Substitutions in a minibinder against a putative oxidoreductase

Our target was a putative oxidoreductase from the Terrabacteria group, or possibly one domain of it.

Target sequence: MKYALITGASGGLAHNIITAIKDDFFLILTDINPAISDKYNDLPNKLIVVSDLTDKDSINNLFDKILKITDKLDLVIHFAGILEIGSVMEVKVEALETLMQVNLFAVYFINQKAFPLLKKAKGRIIHLSSEYGTLLALPFHSFYTIAKRSIEAYNDSLRREITKFWHQGY

Starting minibinder: NTVEIEADENGYIEVRISGEDGKVSMNVVIEVIVRMAREALDPEASRKKYKIKHKGIPIVNIIV

Every structure and change in binding described here is a computational prediction, not an experimental observation.

1. Judged against the starting design, I30A conferred diminished predicted binding. In the binder's first helix, I30 had rested against N16 and I17 of a target helix, whereas alanine only grazed these and target L13. A methyl group was probably too small to fill that space. We kept the starting sequence as the working design.

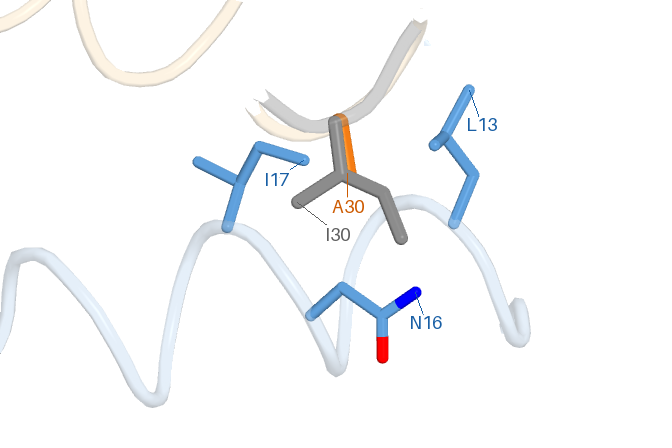
The I30A site beside target L13, N16 and I17, with the old side chain gray, the new one orange and target residues blue. Here and below, any dashes link polar atoms that lie close in one sampled model; the description keeps to bonds found in a majority of the models.

2. Next we evaluated I33Y, L41F and I62L together. This mutant was predicted to bind far more weakly than the working design and was dropped. In the binder, I33 had touched target L13, I17 and F79, L41 had touched target K2, D24 and F25, and I62, on the third strand, had met target L128. The mutant could not be placed reliably. The aromatic rings may have crowded the helix interface, but we could not single out a substitution.

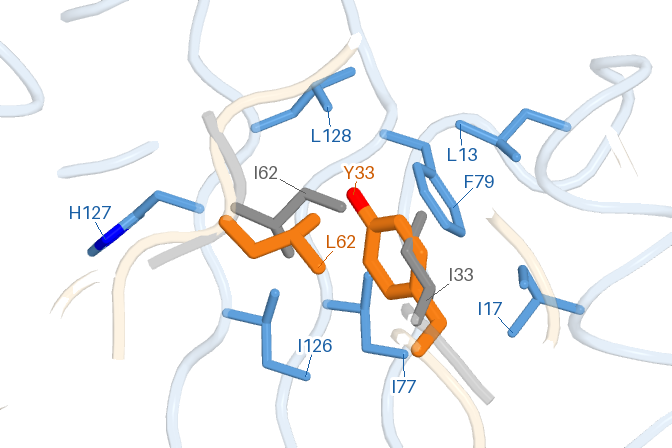
I33Y and I62L, with target L13, I17, F79 and L128 among the residues drawn.

3. Predicted binding after A40N, L41E and I63E was far weaker, so these too were discarded. Binder A40 had lain against target L75 and R124, L41 against target K2, D24 and F25, and I63 against target H127, E152 and N155. Again there was no trustworthy bound structure. Replacing nonpolar groups with polar ones, including glutamates near the target's acidic D24 and E152, was a plausible cause.

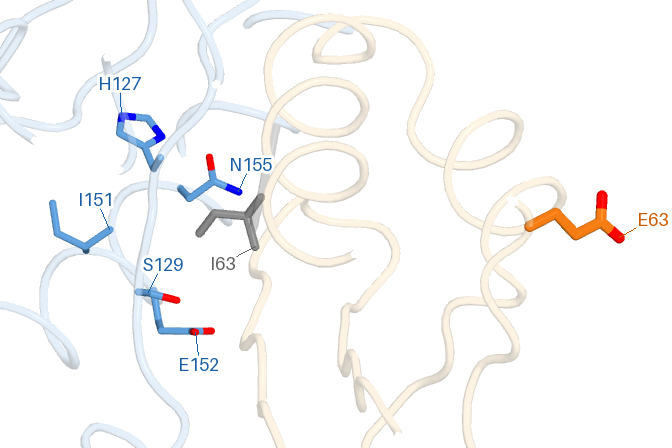
I63E laid onto the earlier design's pose, near target H127, E152 and N155.

4. For the K48E mutant, the model suggested that binding probably improved. K48, in the binder's second helix, had just brushed target R159, and the glutamate made no lasting target contact. Elsewhere, binder E39 gained a backbone hydrogen bond to target R124. Removing a positive charge near an arginine may have helped, although the contacts gave no firm explanation. This mutant became the working design.

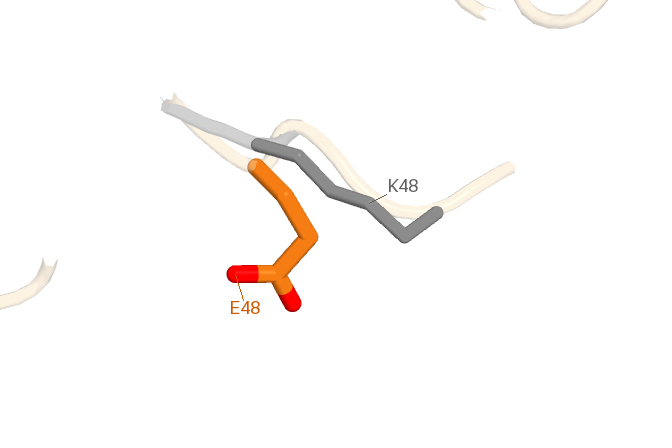
The K48E site, with no target residue close enough to be drawn.

5. With N61H included, the binder was expected to outbind the working design by a wide margin. On the third strand, N61 had paired its backbone with target S129 and hydrogen-bonded to target E152. Histidine leaned against target H127 and E152 and hydrogen-bonded to target S129 and N155. The pose also shifted, bringing binder Y12 onto target R159 and binder I33 onto target L128. The gain may therefore have owed more to this resettling than to the ring itself. We carried N61H forward.

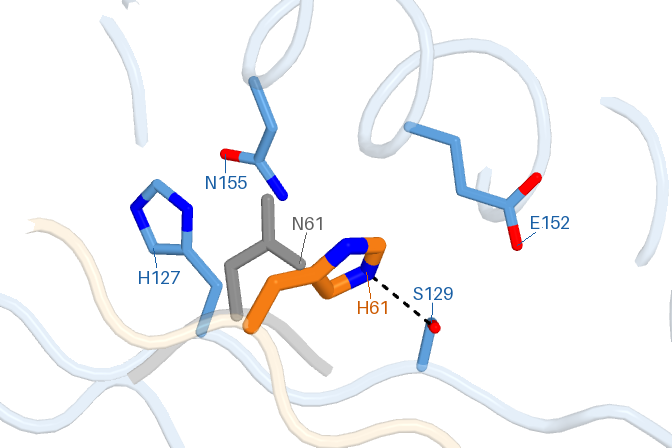
N61H with target H127, S129, E152 and N155, the old binder laid onto the new pose.

6. R38L, A40L and P43K together were expected to weaken binding greatly. Leucine at binder position 38 touched target I21 and D24, but gave up the arginine's salt bridge to D24 and hydrogen bond to the target A20 backbone. L40 lost alanine's contacts with target F25 and L75, while K43 brought a positive charge close to target K2. Salt bridges from binder E39 to target R124 and binder E44 to target K122 also disappeared. Poorer charge pairing and fit could both have contributed, and we kept none of these substitutions.

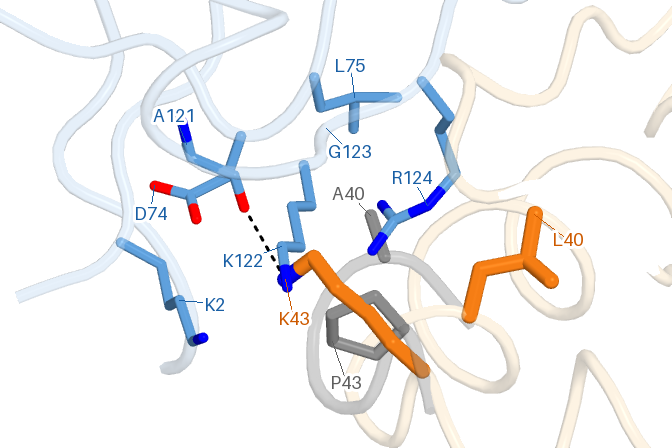
A40L and P43K, with target K2, L75, A121, K122 and R124 among the residues drawn.

7. Against the working design, V24P conferred essentially no change in predicted binding. Neither valine nor proline held a steady target contact from this binder loop, which presumably explained the tolerance. Valine stayed.

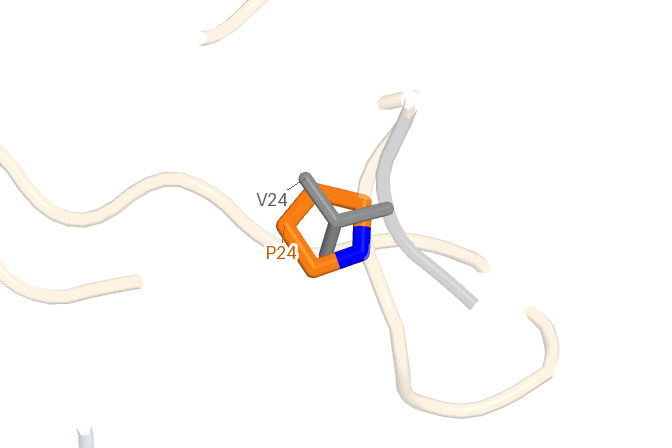
V24P, the old binder laid onto the new pose, with no target residue near enough to draw.

8. We then evaluated H54D, P58Q and I62A. This binder was predicted to bind more strongly than the working design. In a binder loop, H54 had touched target W166, and aspartate instead formed a salt bridge with target R159. Q58 kept proline's backbone pairing with target I125, extended it to target G123 and hydrogen-bonded to target R124. That made chemical sense, since proline has no backbone NH to offer a neighboring strand. A62 lost isoleucine's contact with target I126 but stayed paired with target H127 and S129. We could not apportion the credit, and all three entered the working design.

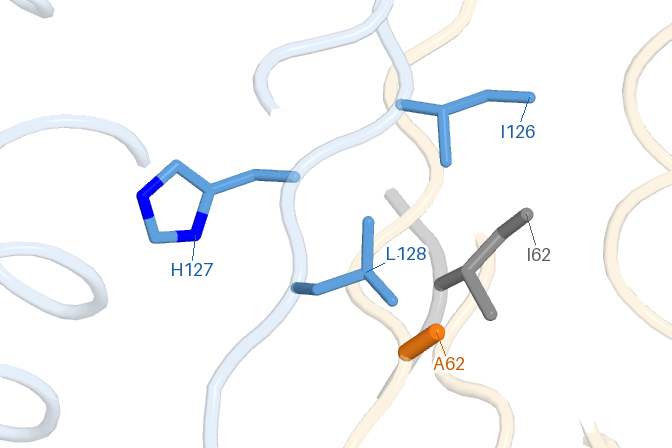
I62A beside target I126, H127 and L128.

9. Predicted binding after the reversion H61N was about the same. Asparagine kept the hydrogen bond to target S129 and traded contact with target K148 for a hydrogen bond to target E152, while binder D8 gained a salt bridge to target R159. Histidine had mattered in the earlier background, but here it appeared dispensable, perhaps because the newer substitutions supported the pose. With nothing gained, we retained H61.

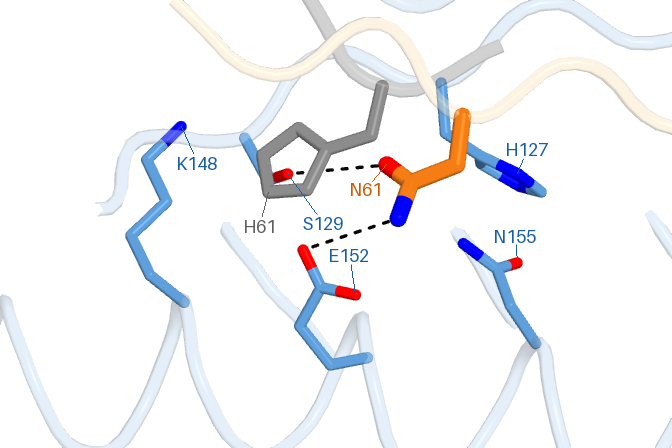
H61N among target H127, S129, K148, E152 and N155.

10. For the mutant combining A37P, D54N and H61N, modelled binding deteriorated sharply. Binder A37 had sat against target I21, and D54 had paired with target R159, but the mutant gave no dependable pose. Because H61N alone had been tolerated, suspicion fell on the other two. Proline could have disrupted the first helix, and asparagine removed the charge needed for the salt bridge. The working design stood.

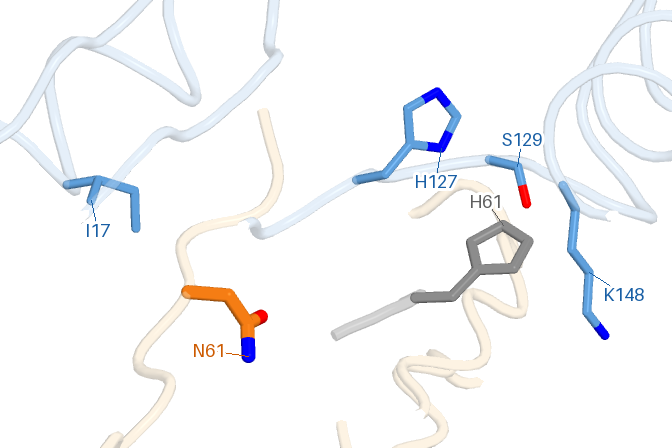
H61N laid onto the earlier design's pose, with target I17, H127, S129 and K148.

11. With I63M included, the binder was predicted to track the working design closely. Near the end of the third strand, isoleucine had touched target E131. Methionine reached target T134 instead, and binder R16 lost its salt bridge to target E131. The site seemed to accept either nonpolar side chain, and we kept isoleucine.

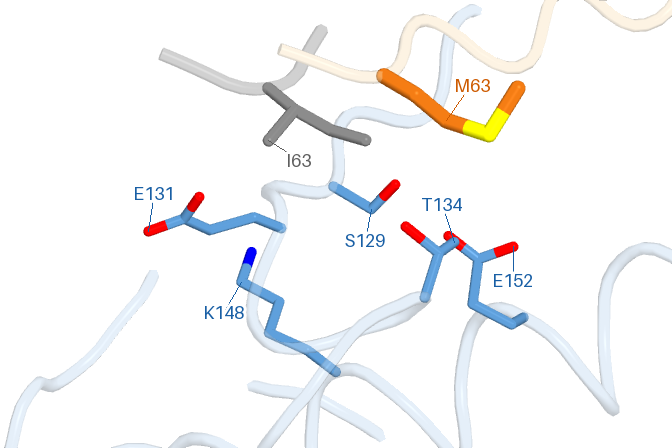
I63M with target S129, E131, T134, K148 and E152.

12. Y12L was expected to leave binding much as it was. On the binder's second strand, tyrosine had rested against target E152, whereas leucine met target R159. Binder I59 and H61 picked up contacts with target L158 and E152, respectively, which may have compensated. The ring seemed unnecessary, but the substitution was not adopted.

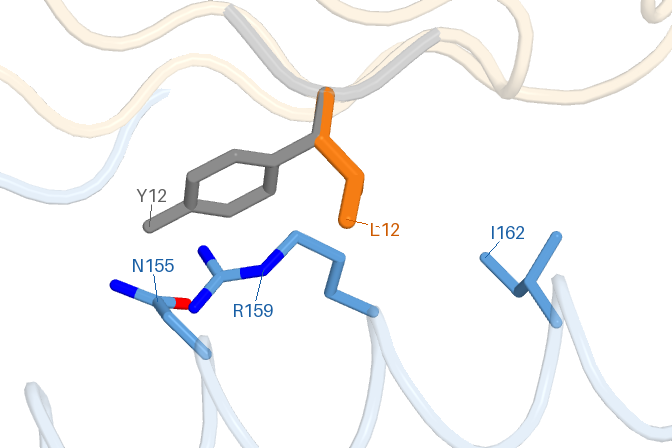
Y12L near target N155, R159 and I162, the old binder laid onto the new pose.

13. Compared with the working design, I59V conferred no appreciable change in computed binding. This third-strand side chain switched from target N155 to target I162, and binder Y12 gained contact with target R159. Both residues are nonpolar and branched in a way that suits strands, which probably made them interchangeable. I59 remained.

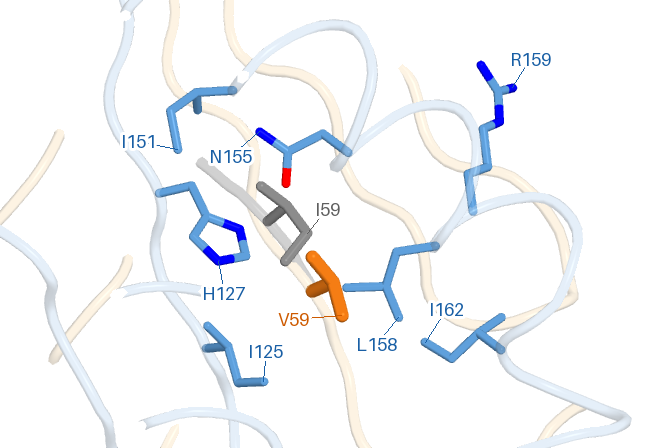
I59V with nearby target residues including N155, L158, R159 and I162.

14. We evaluated E14K, I30V and H61N together. This binder was predicted to bind about as strongly as the working design. On the second strand, K14 lost the glutamate's salt bridge to target K148. V30 preserved the contacts with target N16 and I17 that alanine had largely surrendered, and N61 hydrogen-bonded to target E152. New links from binder D8 to target R159 and binder N10 to target T163 may have offset the lost bridge. We carried nothing forward.

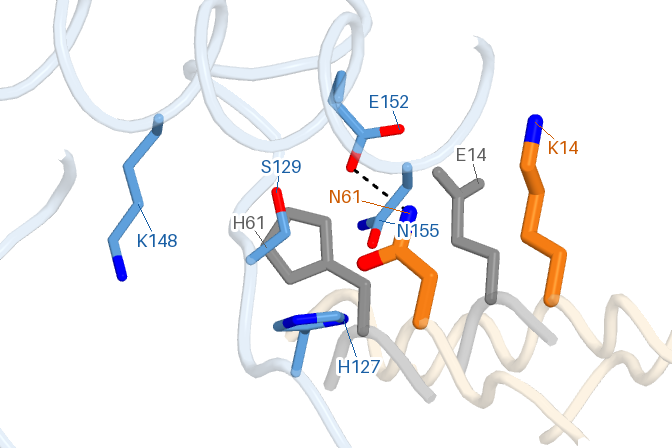
H61N and E14K with target H127, S129, K148, E152 and N155.

15. Predicted binding after I59T, V60E and A62L, all on the third strand, was weaker. T59 touched target I151 in place of N155. E60 added a salt bridge to target R124, L62 reached target L128, and both kept their backbone pairing. However, binder H61 lost its hydrogen bond to target S129, and binder V29 left target L13. Placing a charge against target I126 may have cost more than the bridge returned, although no substitution was isolated. The mutant was set aside.

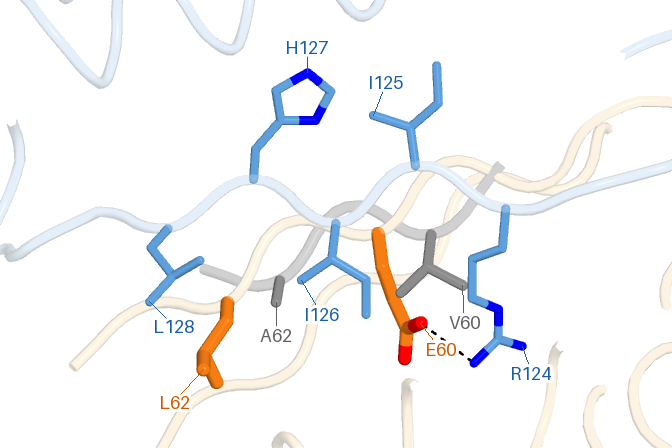
V60E and A62L along target R124, I125, I126, H127 and L128.

16. For the V64S mutant, modelled binding probably persisted unchanged. At the binder's C terminus, serine kept the backbone pairing with target S129 and E131, though a backbone hydrogen bond to target S130 was lost, as was binder V29's contact with target L13. This position seemed to work mainly through its backbone. We left valine in place.

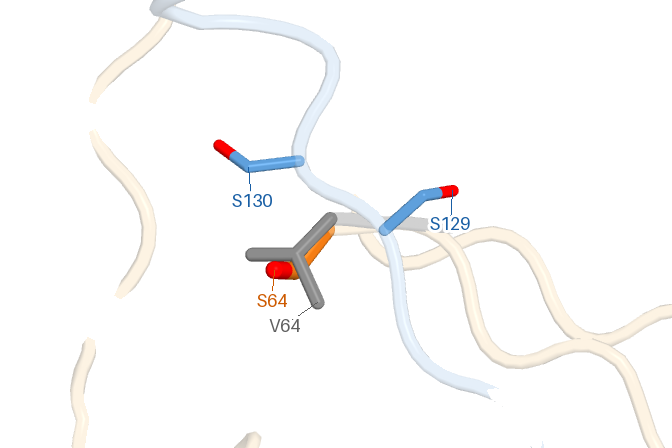
V64S beside target S129 and S130, the old binder laid onto the new pose.

17. With H61T included, the binder was expected to stay level with the working design. Threonine hydrogen-bonded to target N155, replacing histidine's contacts with target S129 and K148, and binder D8 again paired with target R159. Several polar side chains thus appeared to serve here in this background. Histidine was kept.

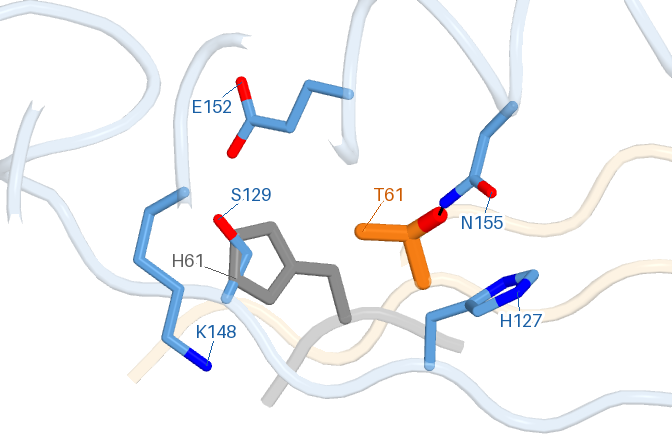
H61T among target H127, S129, K148, E152 and N155.

The best design overall was mutant 8, carrying K48E, H54D, P58Q, N61H and I62A. It was predicted to bind far better than the starting design, with a confidently modelled interface.

Final sequence: NTVEIEADENGYIEVRISGEDGKVSMNVVIEVIVRMAREALDPEASREKYKIKDKGIQIVHAIV

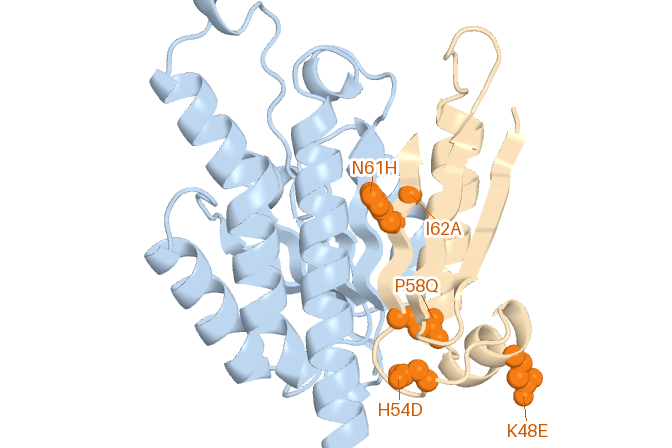
The whole final complex, with the target pale blue, the binder pale orange and side chains that differ from the start as orange spheres.

So what did this target want? First, the predictions favored a binder strand, residues 58 to 64, paired backbone to backbone along target G123 to E131. The best version had glutamine at 58, nonpolar residues at 59, 60 and 63, and alanine at 62, preceded by I57 against target F115, L118, K119 and I125. Histidine at 61 brought a large predicted gain, although asparagine and threonine later served about as well.

Second, they favored a closely fitting helix against the target's L13 to F25 stretch and L75, with a branched nonpolar residue at binder position 30, aliphatic I33 and L41, and small A37 and A40. Around it, the favored design matched charges: binder R38 with target D24, E39 with target R124, and D54 with target R159. Glutamate was also preferred to lysine at binder position 48, while positions 12, 24 and 64 were forgiving.

The predictions argued against shrinking binder I30 to alanine. Less specifically, because these substitutions came in groups, they disfavored bulky or polar replacements on the helix's nonpolar face, proline within that helix, glutamate at 60 or 63, and loss of the charges at 38 and 54.